# Shaping an antibody against cyclic pyranopterin monophosphate synthase

A tyrosine sits in an aspartate-rich loop of our target, just beyond a short helix. The target is cyclic pyranopterin monophosphate synthase from Agaricomycetes, and the binder is an antibody Fv. Every structure and every verdict on binding here comes from a prediction of the interface, and none from measurement.

Target sequence: MVDVSDKSVTKRTATAIGRIYIPPIAYDLVVSDYPVDNDNAVEDGKTEAKTKALRKGDALTAAQLAAIMGSKKTHDLIPLCHPLPLTKVAVTLTPERDENVSGTHRHSIKCQATVTTEGKTGVEMEALTAVSVGLLTVWDMLKAVAGKEMVIGDIYVSEKSGGRSGDFSLSR

Starting design: VH: QITLKESGPTLVKPTQTLTLTCTVSGFELANFIMHWIRQPPGKALEWLGVIFILGTTLYNAAFMSRLTITKDNSKNQVVLTMNNMDPVDTATYYCARFDLLTLALDYWGQGTLVTVSS VL: DIQMTQSPSSLSASVGDRVTITCKASQDFDGKLAWYQQKPGKAPKLLIYDASSRFTGVPDRFSGSGYGTDFTFTISSLQPEDIATYFCQQSDALPYTFGQGTKLEIK

A model of the two together, with the target as the first chain:
């Protein structure tokens, strides 16, 4: 636990980025306009509900909400973090396809979280927590179609501003 | 009414390239994953490959050096190309639709028998 | 690759009989298993998906169950039109693999 009693109150911002790598079938489910109501195959309410939750955009929307909520609970999850009054939490999830890569890294969902506070300490932990919770939610929403072929990784702080240490930006 | 129909040559000589076209109707091809499967006479079905909604392809490792699957959504067509045919490739060839709701091959074409012989 | 082994390879039964066919996987998977009916010279038709769910239009006499590596397909009361070959298929991992089939005949 860091003593911040001598630090000035400033606007502090941090951005974190992470990815979940997913198989092509899960990627199709996330990005495609799949017709859920035109399917004569659905006679089991369990299957219909599961697939309806995986409709285009629904997984990303659920993950966005979960990431925002998770950032606000960082102090409950990370023992040495104090509660912070967050003034802004912005989360985006972006499907990505890299045609130059084969195998498990070709398809992914990027989660980017930018967190802002007015205070004496930085918010990089809140940004990292948002990304982590968002990606776990994508995993949970896609596990029925993706099996065991998902990898969460490449989680890092990409930008930070407003602290005594100065600003930095890391692209990756 | 959902239909799939395979078309192409029924007789191919060894070493030649097979091209089969699957024409679909009753659904938008752009929204569905499509598979190719074959059945040699008297034998079990063999999965050949898949083309995903956005065009990614995966092939059975046993055939991958010889297979290409493409599609043209505007023509409702999925095309299988298989190089260097051999008599052991004699089989009925099916295209099939994969459904993300059932995670199964819910509709199949009637199939086309391709005989490979001199 | 996940190997699918079906038994029995053939079966003879009377109209009204309960018929049971089993399918065993070489490794555990997440129950993404389908059952198909194939009549001679015809395309396979999907009957059961996700191990136990009936496809639309499939009569109630057809059912499936199982988990892990052991799966069962049942016809509760055999009808004359049920003469066909039945096979299982796993859709958990590529390459998709199929059981060898069970030929069902009416006595």
């Amino acid at each position: 636990m860091v003593d911040v009693s001598d630090k000035s109150v400033t606007k502090r911002t941090a951005t974190a980025i992470g990815r979940i790598y997913i198989p092509p079938i899960a990627y199709d489910l996330v990005v495609s306009d799949y017709p859920v109501d035109n399917d004569n195959a659905v006679e089991d309410g369990k299957t219909e509900a599961k697939t309806k939750a995986l409709r285009k955009g629904d997984a990303l929307t659920a993950a966005q909400l979960a990431a925002i909520m998770g950032s606000k609970k960082t102090h409950d999850l990370i023992p040495l973090c104090h509660p912070l009054p967050l003034t802004k939490v912005a989360v985006t999830l972006t499907p990505e396809r890299d045609e130059n890569v084969s195998g498990t890294h070709r398809h992914s969902i990027k989660c980017q979280a930018t967190v802002t506070t007015e205070g004496k300490t930085g918010v990089e932990m809140e940004a990292l927590t948002a990304v982590s919770v968002g990606l776990l939610t994508v995993w949970d929403m896609l596990k029925a179609v993706a099996g065991k072929e998902m990898v969460i990784g490449d989680i890092y702080v990409s930008e930070k501003s407003g602290g005594r240490s100065g600003d930095f930006s890391l692209s990756r | 009414q959902i239909t799939l129909k395979e078309s192409g040559p029924t007789l191919v000589k060894p070493t030649q390239t097979l091209t089969l076209t699957c024409t679909v109707s009753g659904f938008e091809l752009a929204n569905f994953i499509m598979h190719w499967i074959r059945q040699p006479p008297g034998k079990a079905l063999e999965w050949l490959g898949v083309i995903f909604i956005l065009g990614t392809t995966l092939y059975n490792a046993a055939f991958m050096s010889r297979l290409t699957i493409t599609k043209d959504n505007s023509k409702n067509q999925v095309v299988l190309t298989m190089n260097n045919m051999d008599p052991v490739d004699t089989a009925t060839y099916y295209c099939a639709r994969f459904d993300l709701l059932t995670l199964a091959l819910d509709y199949w074409g009637q199939g086309t028998l391709v005989t490979v012989s001199s | 690759d996940i190997q699918m082994t079906q038994s029995p390879s053939s079966l003879s039964a009377s109209v009204g009989d309960r018929v049971t066919i089993t399918c065993k996987a070489s490794q555990d998977f997440d129950g993404k298993l389908a059952w198909y009916q194939q009549k001679p010279g015809k395309a396979p038709k999907l009957l059961i998906y996700d191990a136990s769910s009936r496809f639309t239009g499939v009569p109630d006499r057809f059912s499936g169950s199982g988990y892990g590596t052991d799966f069962t397909f049942t016809i509760s009361s055999l009808q004359p039109e049920d003469i066909a070959t039945y096979f299982c298929q796993q859709s958990d991992a590529l390459p998709y693999t199929f059981g060898q089939g069970t030929k069902l005949e009416i006595k």

Numbering runs sequentially along each chain. At the start, heavy CDR-H3 meets that tyrosine, target Tyr34, and CDR-H1 rests on neighbouring Pro35. CDR-H2 covers the target helix around Pro24, Ile25 and Asp28, while the light chain adds scattered contacts.

## Step 1: Heavy L100W

What happens when a CDR-H3 leucine becomes tryptophan? Heavy L100W comes out far behind the start in the prediction. The leucine lies against target Ile25 and Tyr34, with a backbone hydrogen bond to the latter. The variant cannot be placed reliably, perhaps because the indole is too large for this space.

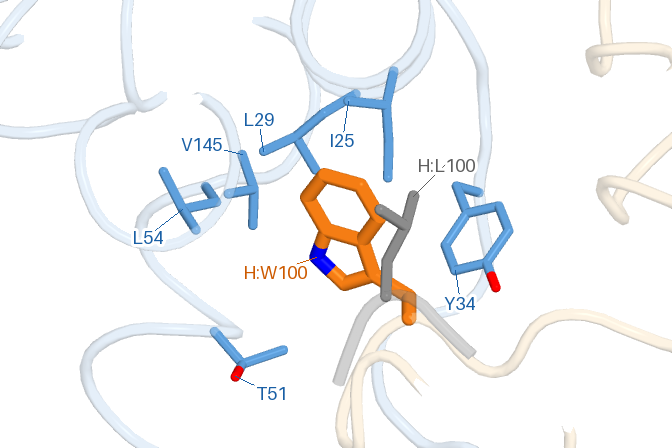
Heavy L100W near target Ile25, Leu29 and Tyr34, with the old side chain gray, the new one orange and target residues blue. The close-ups each come from a single predicted structure, whose polar contacts are dashed; the text follows the consensus of the predictions, so the two can differ.

## Step 2: Heavy Y107F

Does a hydroxyl at the end of CDR-H3 matter? Removing it with heavy Y107F is predicted to diminish binding. The tyrosine only grazes target Asn40, and the variant's position is uncertain, so the contacts do not explain the loss.

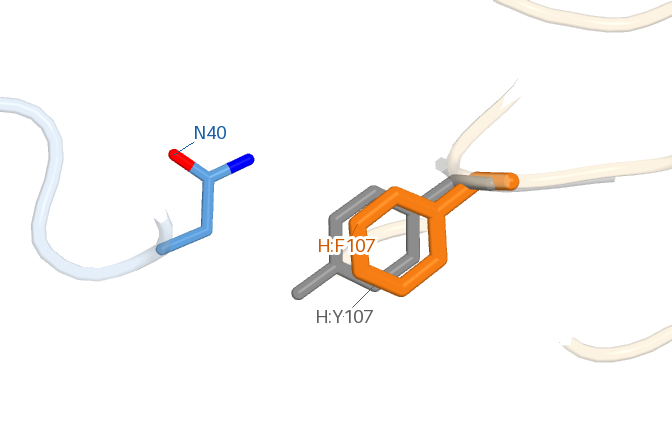
Heavy Y107F beside target Asn40.

## Step 3: Heavy T56Q

How does a longer polar side chain fare in CDR-H2? Heavy T56Q falls far behind in the prediction. Threonine nestles against target Pro24 and His107 and hydrogen-bonds to the histidine. Glutamine yields no dependable pose, and its amide may overshoot so close a partner.

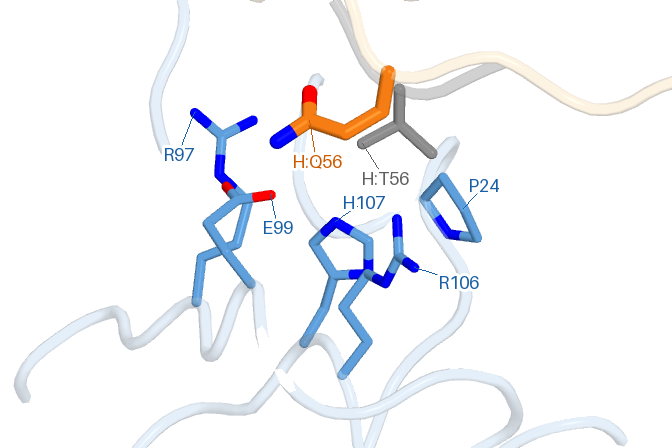
Heavy T56Q, laid onto the earlier pose, near target Pro24, Arg97 and His107.

## Step 4: Heavy F32N

What if a small amide replaces a CDR-H1 ring? Heavy F32N is predicted to diminish binding greatly. Phenylalanine rests on target Pro35, a common pairing of aromatic face and proline ring. Asparagine offers no such face, which may be why the modelled complex becomes uncertain.

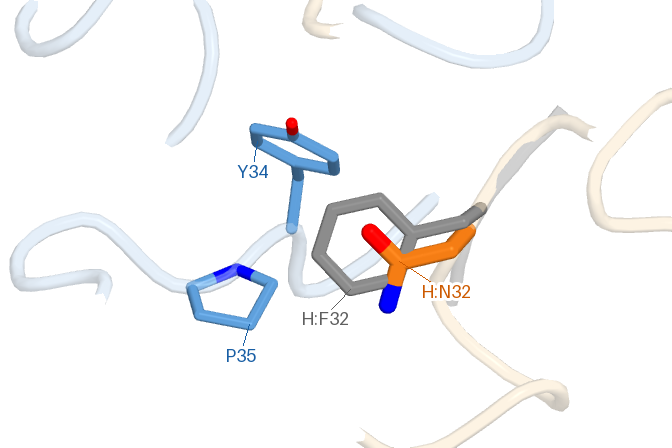
Heavy F32N beside target Tyr34 and Pro35.

## Step 5: Heavy T56L

And a hydrophobic residue at heavy position 56? The prediction puts heavy T56L far behind, with no clear binding mode. Leucine cannot make threonine's hydrogen bond to target His107. Since polar glutamine also lost, extra length beside target Pro24 may be the shared problem.

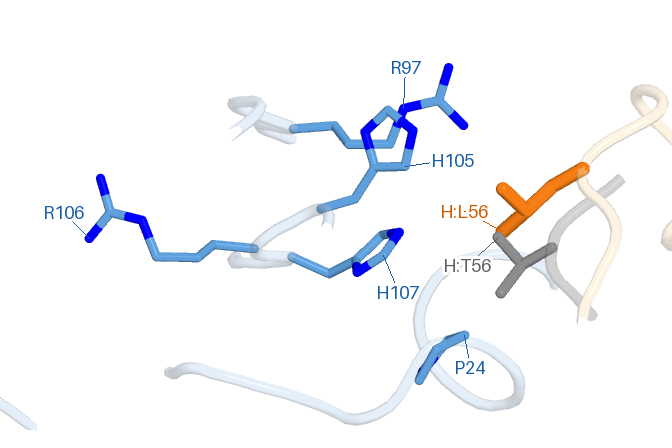
Heavy T56L near target Pro24, Arg97 and His107.

## Step 6: Heavy T56V and D99N

What about two edits that preserve shape? Together, heavy T56V and D99N are predicted to diminish binding sharply. Valine lacks the hydroxyl that threonine offers target His107, and asparagine removes the charge from a CDR-H3 aspartate hydrogen-bonded to target Tyr34. No trustworthy pose emerges, and either edit could be responsible.

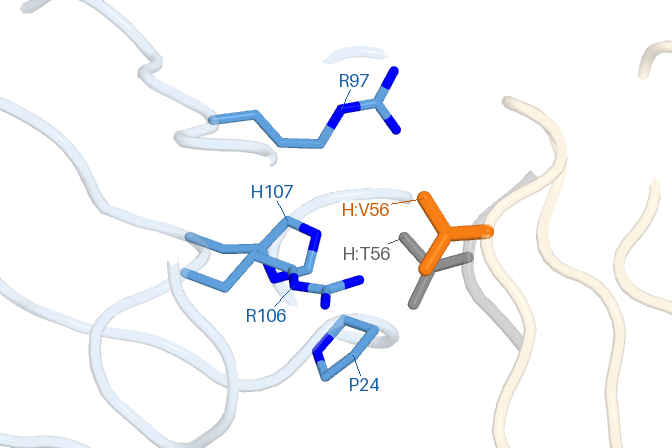
Heavy T56V, laid onto the earlier pose, near target Pro24, Arg97 and His107.

## Step 7: Heavy T57I

What does isoleucine do one position further along CDR-H2? Heavy T57I comes out ahead in the prediction and joins the best design so far. Neither residue touches the target consistently, and light Thr56 loses its contact with target Asn40. The contacts leave this gain unexplained, though an effect on loop shape is conceivable.

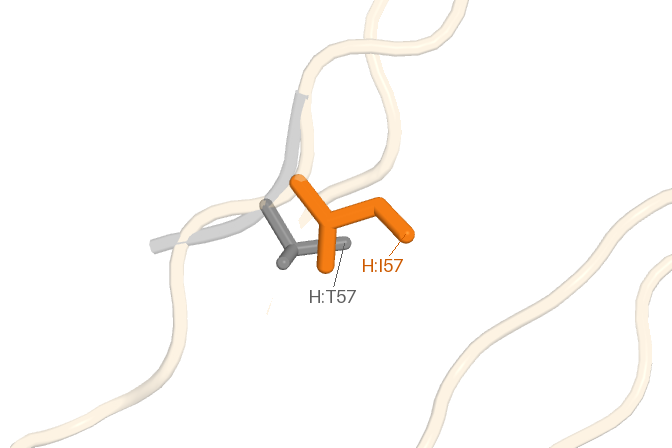
Heavy T57I, with no target residue close enough to draw.

## Step 8: Heavy N31Y and F52K

Suppose CDR-H1 gains a ring while CDR-H2 trades one for a charge? With heavy N31Y and F52K, the design lands far behind in the prediction. The asparagine had touched target Pro35, and the phenylalanine had covered target Pro24, Ile25 and Asp28. The variant has no reliable placement. Losing that aromatic cover is a plausible cause, but the edits cannot be separated.

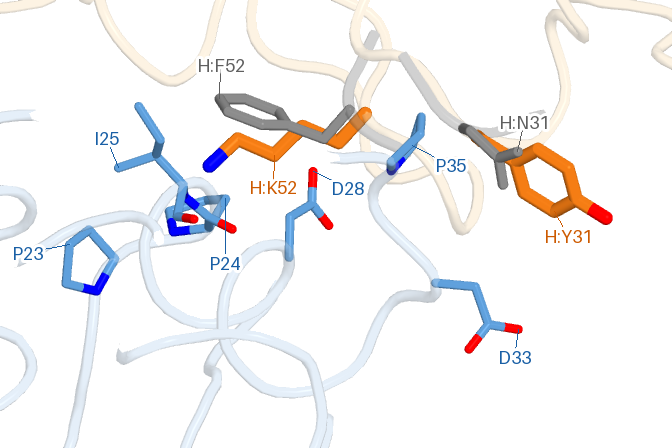
Heavy N31Y and F52K, laid onto the earlier pose, near target Pro24, Ile25, Asp28 and Pro35.

## Step 9: Heavy D99L

Can leucine stand in for aspartate in CDR-H3? Heavy D99L is predicted to diminish binding severely. Leucine cannot reproduce the side-chain hydrogen bond to target Tyr34, and the complex is left ill defined. The aspartate may matter through that bond or through the conformation of its own loop.

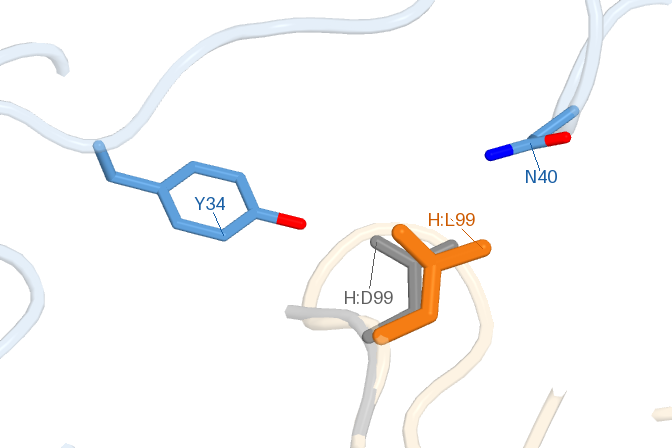
Heavy D99L, laid onto the earlier pose, near target Tyr34 and Asn40.

## Step 10: Heavy F52Y

What if the ring at heavy position 52 gains a hydroxyl? Heavy F52Y is predicted to boost binding, and it is carried forward with T57I. Tyrosine covers target Pro24, Ile25 and Asp28 just as phenylalanine did. A polar tip may suit this partly charged patch, but no new hydrogen bond appears to explain the gain.

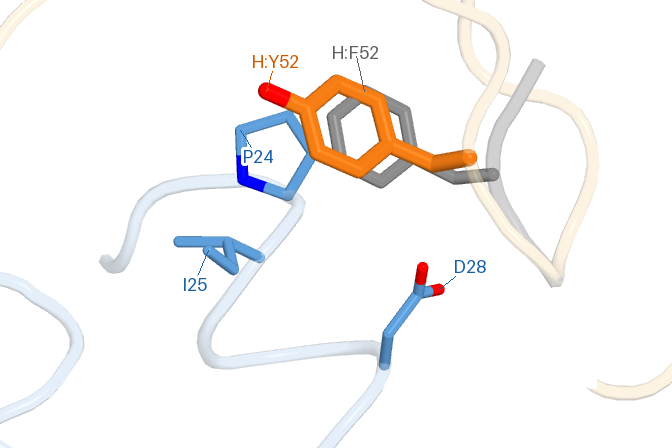
Heavy F52Y beside target Pro24, Ile25 and Asp28.

## Step 11: Heavy D99I

How does a beta-branched residue do at heavy position 99? Heavy D99I ends up far behind the best design so far in the prediction. Aspartate's hydrogen bond to target Tyr34 is impossible for isoleucine, and no convincing pose results. Every replacement tried here removes the negative charge, which suggests that the carboxylate matters.

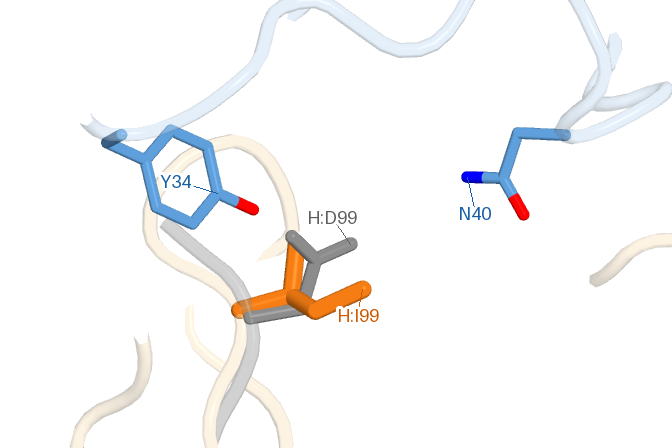
Heavy D99I, laid onto the earlier pose, near target Tyr34 and Asn40.

## Step 12: Heavy L101W

What does tryptophan do at heavy position 101? By prediction, heavy L101W diminishes binding greatly. In the best design so far, this CDR-H3 leucine touches target Tyr34, Glu48, Thr51 and Lys52. Tryptophan keeps only Tyr34 and adds a hydrogen bond to the backbone of target Pro35, while heavy Leu54 loses target Ser32. The new bond apparently cannot repay the lost packing.

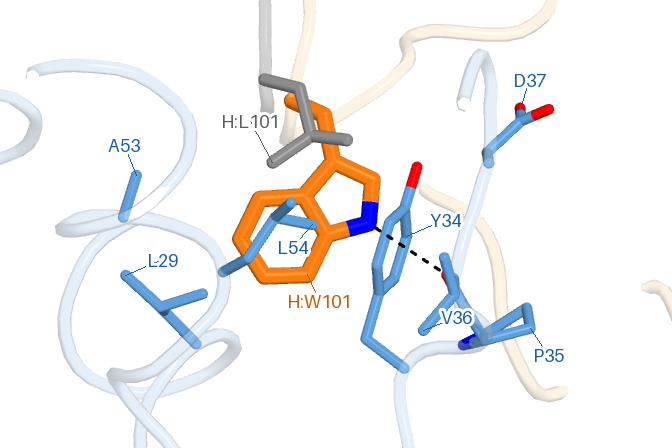
Heavy L101W near target Tyr34, Pro35, Val36 and Asp37.

## Step 13: Heavy N31K and L54M

What comes of a lysine in CDR-H1 and a methionine in CDR-H2? Heavy N31K and L54M come out ahead in the prediction, and both are kept. Lysine retains asparagine's contact with target Pro35 and adds a salt bridge to Asp33 in the same acidic loop. Flexible methionine keeps leucine's contacts with target Tyr27, Val31 and Ser32 and its backbone hydrogen bonds to Asp28 and Arg97, and now also leans on Asp28.

Either edit could supply the gain. Elsewhere, light Thr56 regains target Asn40, while target Tyr34 loses its contact with heavy Phe32 and its hydrogen bonds to heavy Asp99 and Leu100. That aspartate's value may therefore go beyond its bond to the tyrosine.

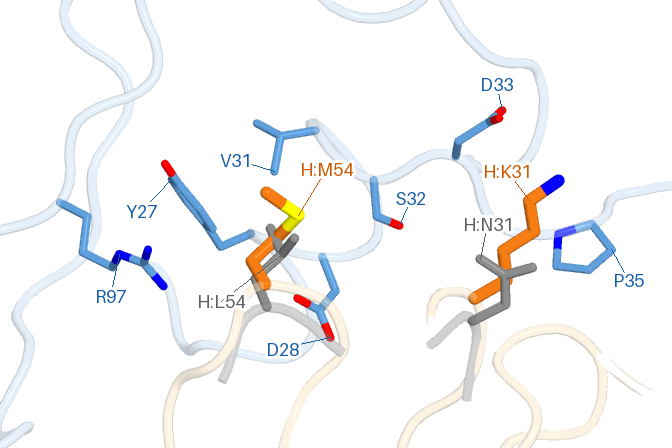
Heavy L54M and N31K near target Tyr27, Asp28, Val31, Asp33 and Pro35.

## Step 14: Heavy Y52S

Is the hydroxyl at heavy position 52 enough without the ring? Heavy Y52S drops far behind in the prediction. Tyrosine spans target Pro24, Ile25 and Asp28, whereas the serine variant cannot be positioned with confidence. Serine is probably too small to cover this face of the helix.

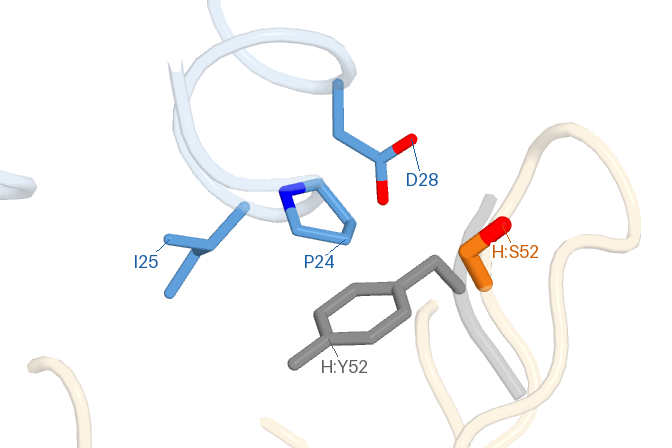
Heavy Y52S, laid onto the earlier pose, near target Pro24, Ile25 and Asp28.

## Step 15: Heavy I33Y

What happens when a CDR-H1 isoleucine grows into tyrosine? Heavy I33Y is predicted to diminish binding steeply. Isoleucine just brushes target Ile25 and Asp28, and tyrosine leaves the pose unresolved. A faint contact need not mean spare room, and the ring may crowd its neighbours.

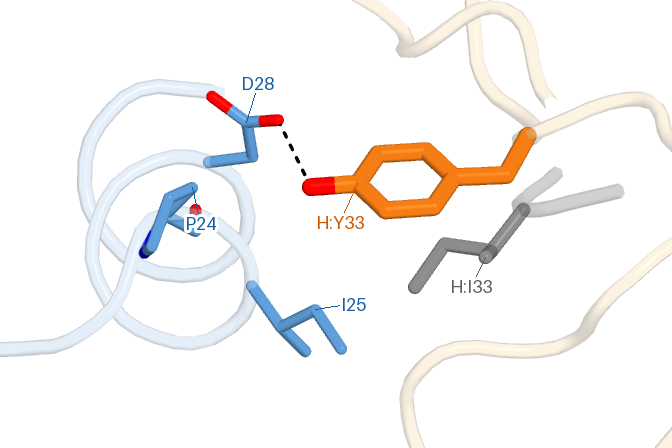
Heavy I33Y near target Pro24, Ile25 and Asp28.

## Step 16: Heavy M54E and L101D

How do acids fare in two hydrophobic positions? Heavy M54E and L101D come out behind in the prediction. The pose shifts, and of methionine's packing partners glutamate keeps only target Tyr27. It retains the backbone hydrogen bonds and gains a salt bridge to target Arg97 and a hydrogen bond to His107, but sits near the target's negative Asp28.

Aspartate trades leucine's contact with target Val36 for a hydrogen bond to the backbone of Asp37, another like charge. Light Thr56 also loses target Asn40. Repulsion and lost packing may outweigh the new bonds, though neither edit is tested alone.

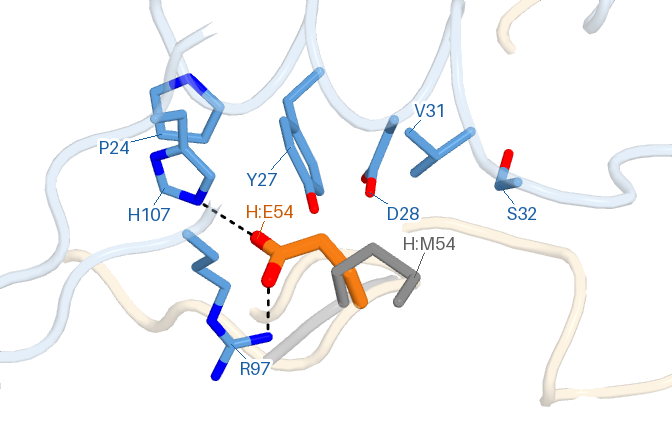
Heavy M54E near target Tyr27, Asp28, Arg97 and His107.

## The overall best design

The design from step 13 is the best of the series, far ahead of the start in the prediction. It carries heavy N31K, F52Y, L54M and T57I, with the light chain unchanged.

Final design: VH: QITLKESGPTLVKPTQTLTLTCTVSGFELAKFIMHWIRQPPGKALEWLGVIYIMGTILYNAAFMSRLTITKDNSKNQVVLTMNNMDPVDTATYYCARFDLLTLALDYWGQGTLVTVSS VL: DIQMTQSPSSLSASVGDRVTITCKASQDFDGKLAWYQQKPGKAPKLLIYDASSRFTGVPDRFSGSGYGTDFTFTISSLQPEDIATYFCQQSDALPYTFGQGTKLEIK

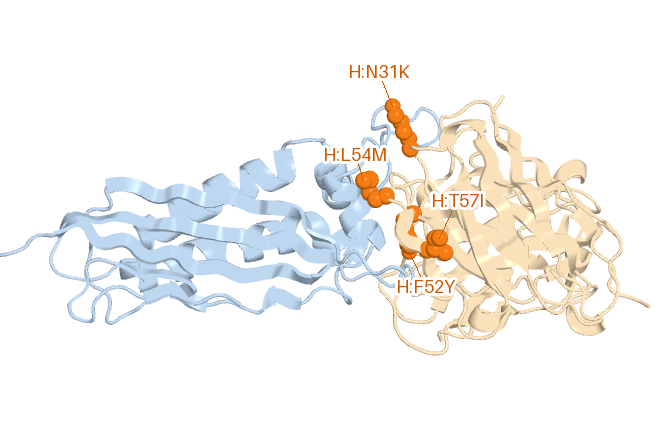
The whole final complex, with the target pale blue, the binder pale orange and the side chains that differ from the start as orange spheres.

## What does this target want from a binder?

Against the target helix, the predictions favor an aromatic ring at heavy 52, preferably tyrosine, and a hydrophobic side chain at heavy 54, with backbone hydrogen bonds from heavy 53 and 54 to target Asp28. They favor a compact threonine at heavy 56 beside target Arg97 and His107, and isoleucine at heavy 57 for reasons the contacts do not reveal.

Along the target's acidic loop, they favor phenylalanine at heavy 32, aspartate at heavy 99 and leucines at heavy 100 and 101. Lysine at heavy 31 pairs with target Asp33, though its benefit appears only in combination with heavy Met54. Heavy Phe98 and light Lys32 and Thr56 also touch the target but were never varied.

The predictions disfavor extra bulk at heavy 33, 56, 100 and 101, and the loss of the rings at heavy 32 and 52, the carboxylate at heavy 99 or the hydroxyl at heavy 107. They also disfavor placing acids together at heavy 54 and 101, where each faces one of the target's own aspartates.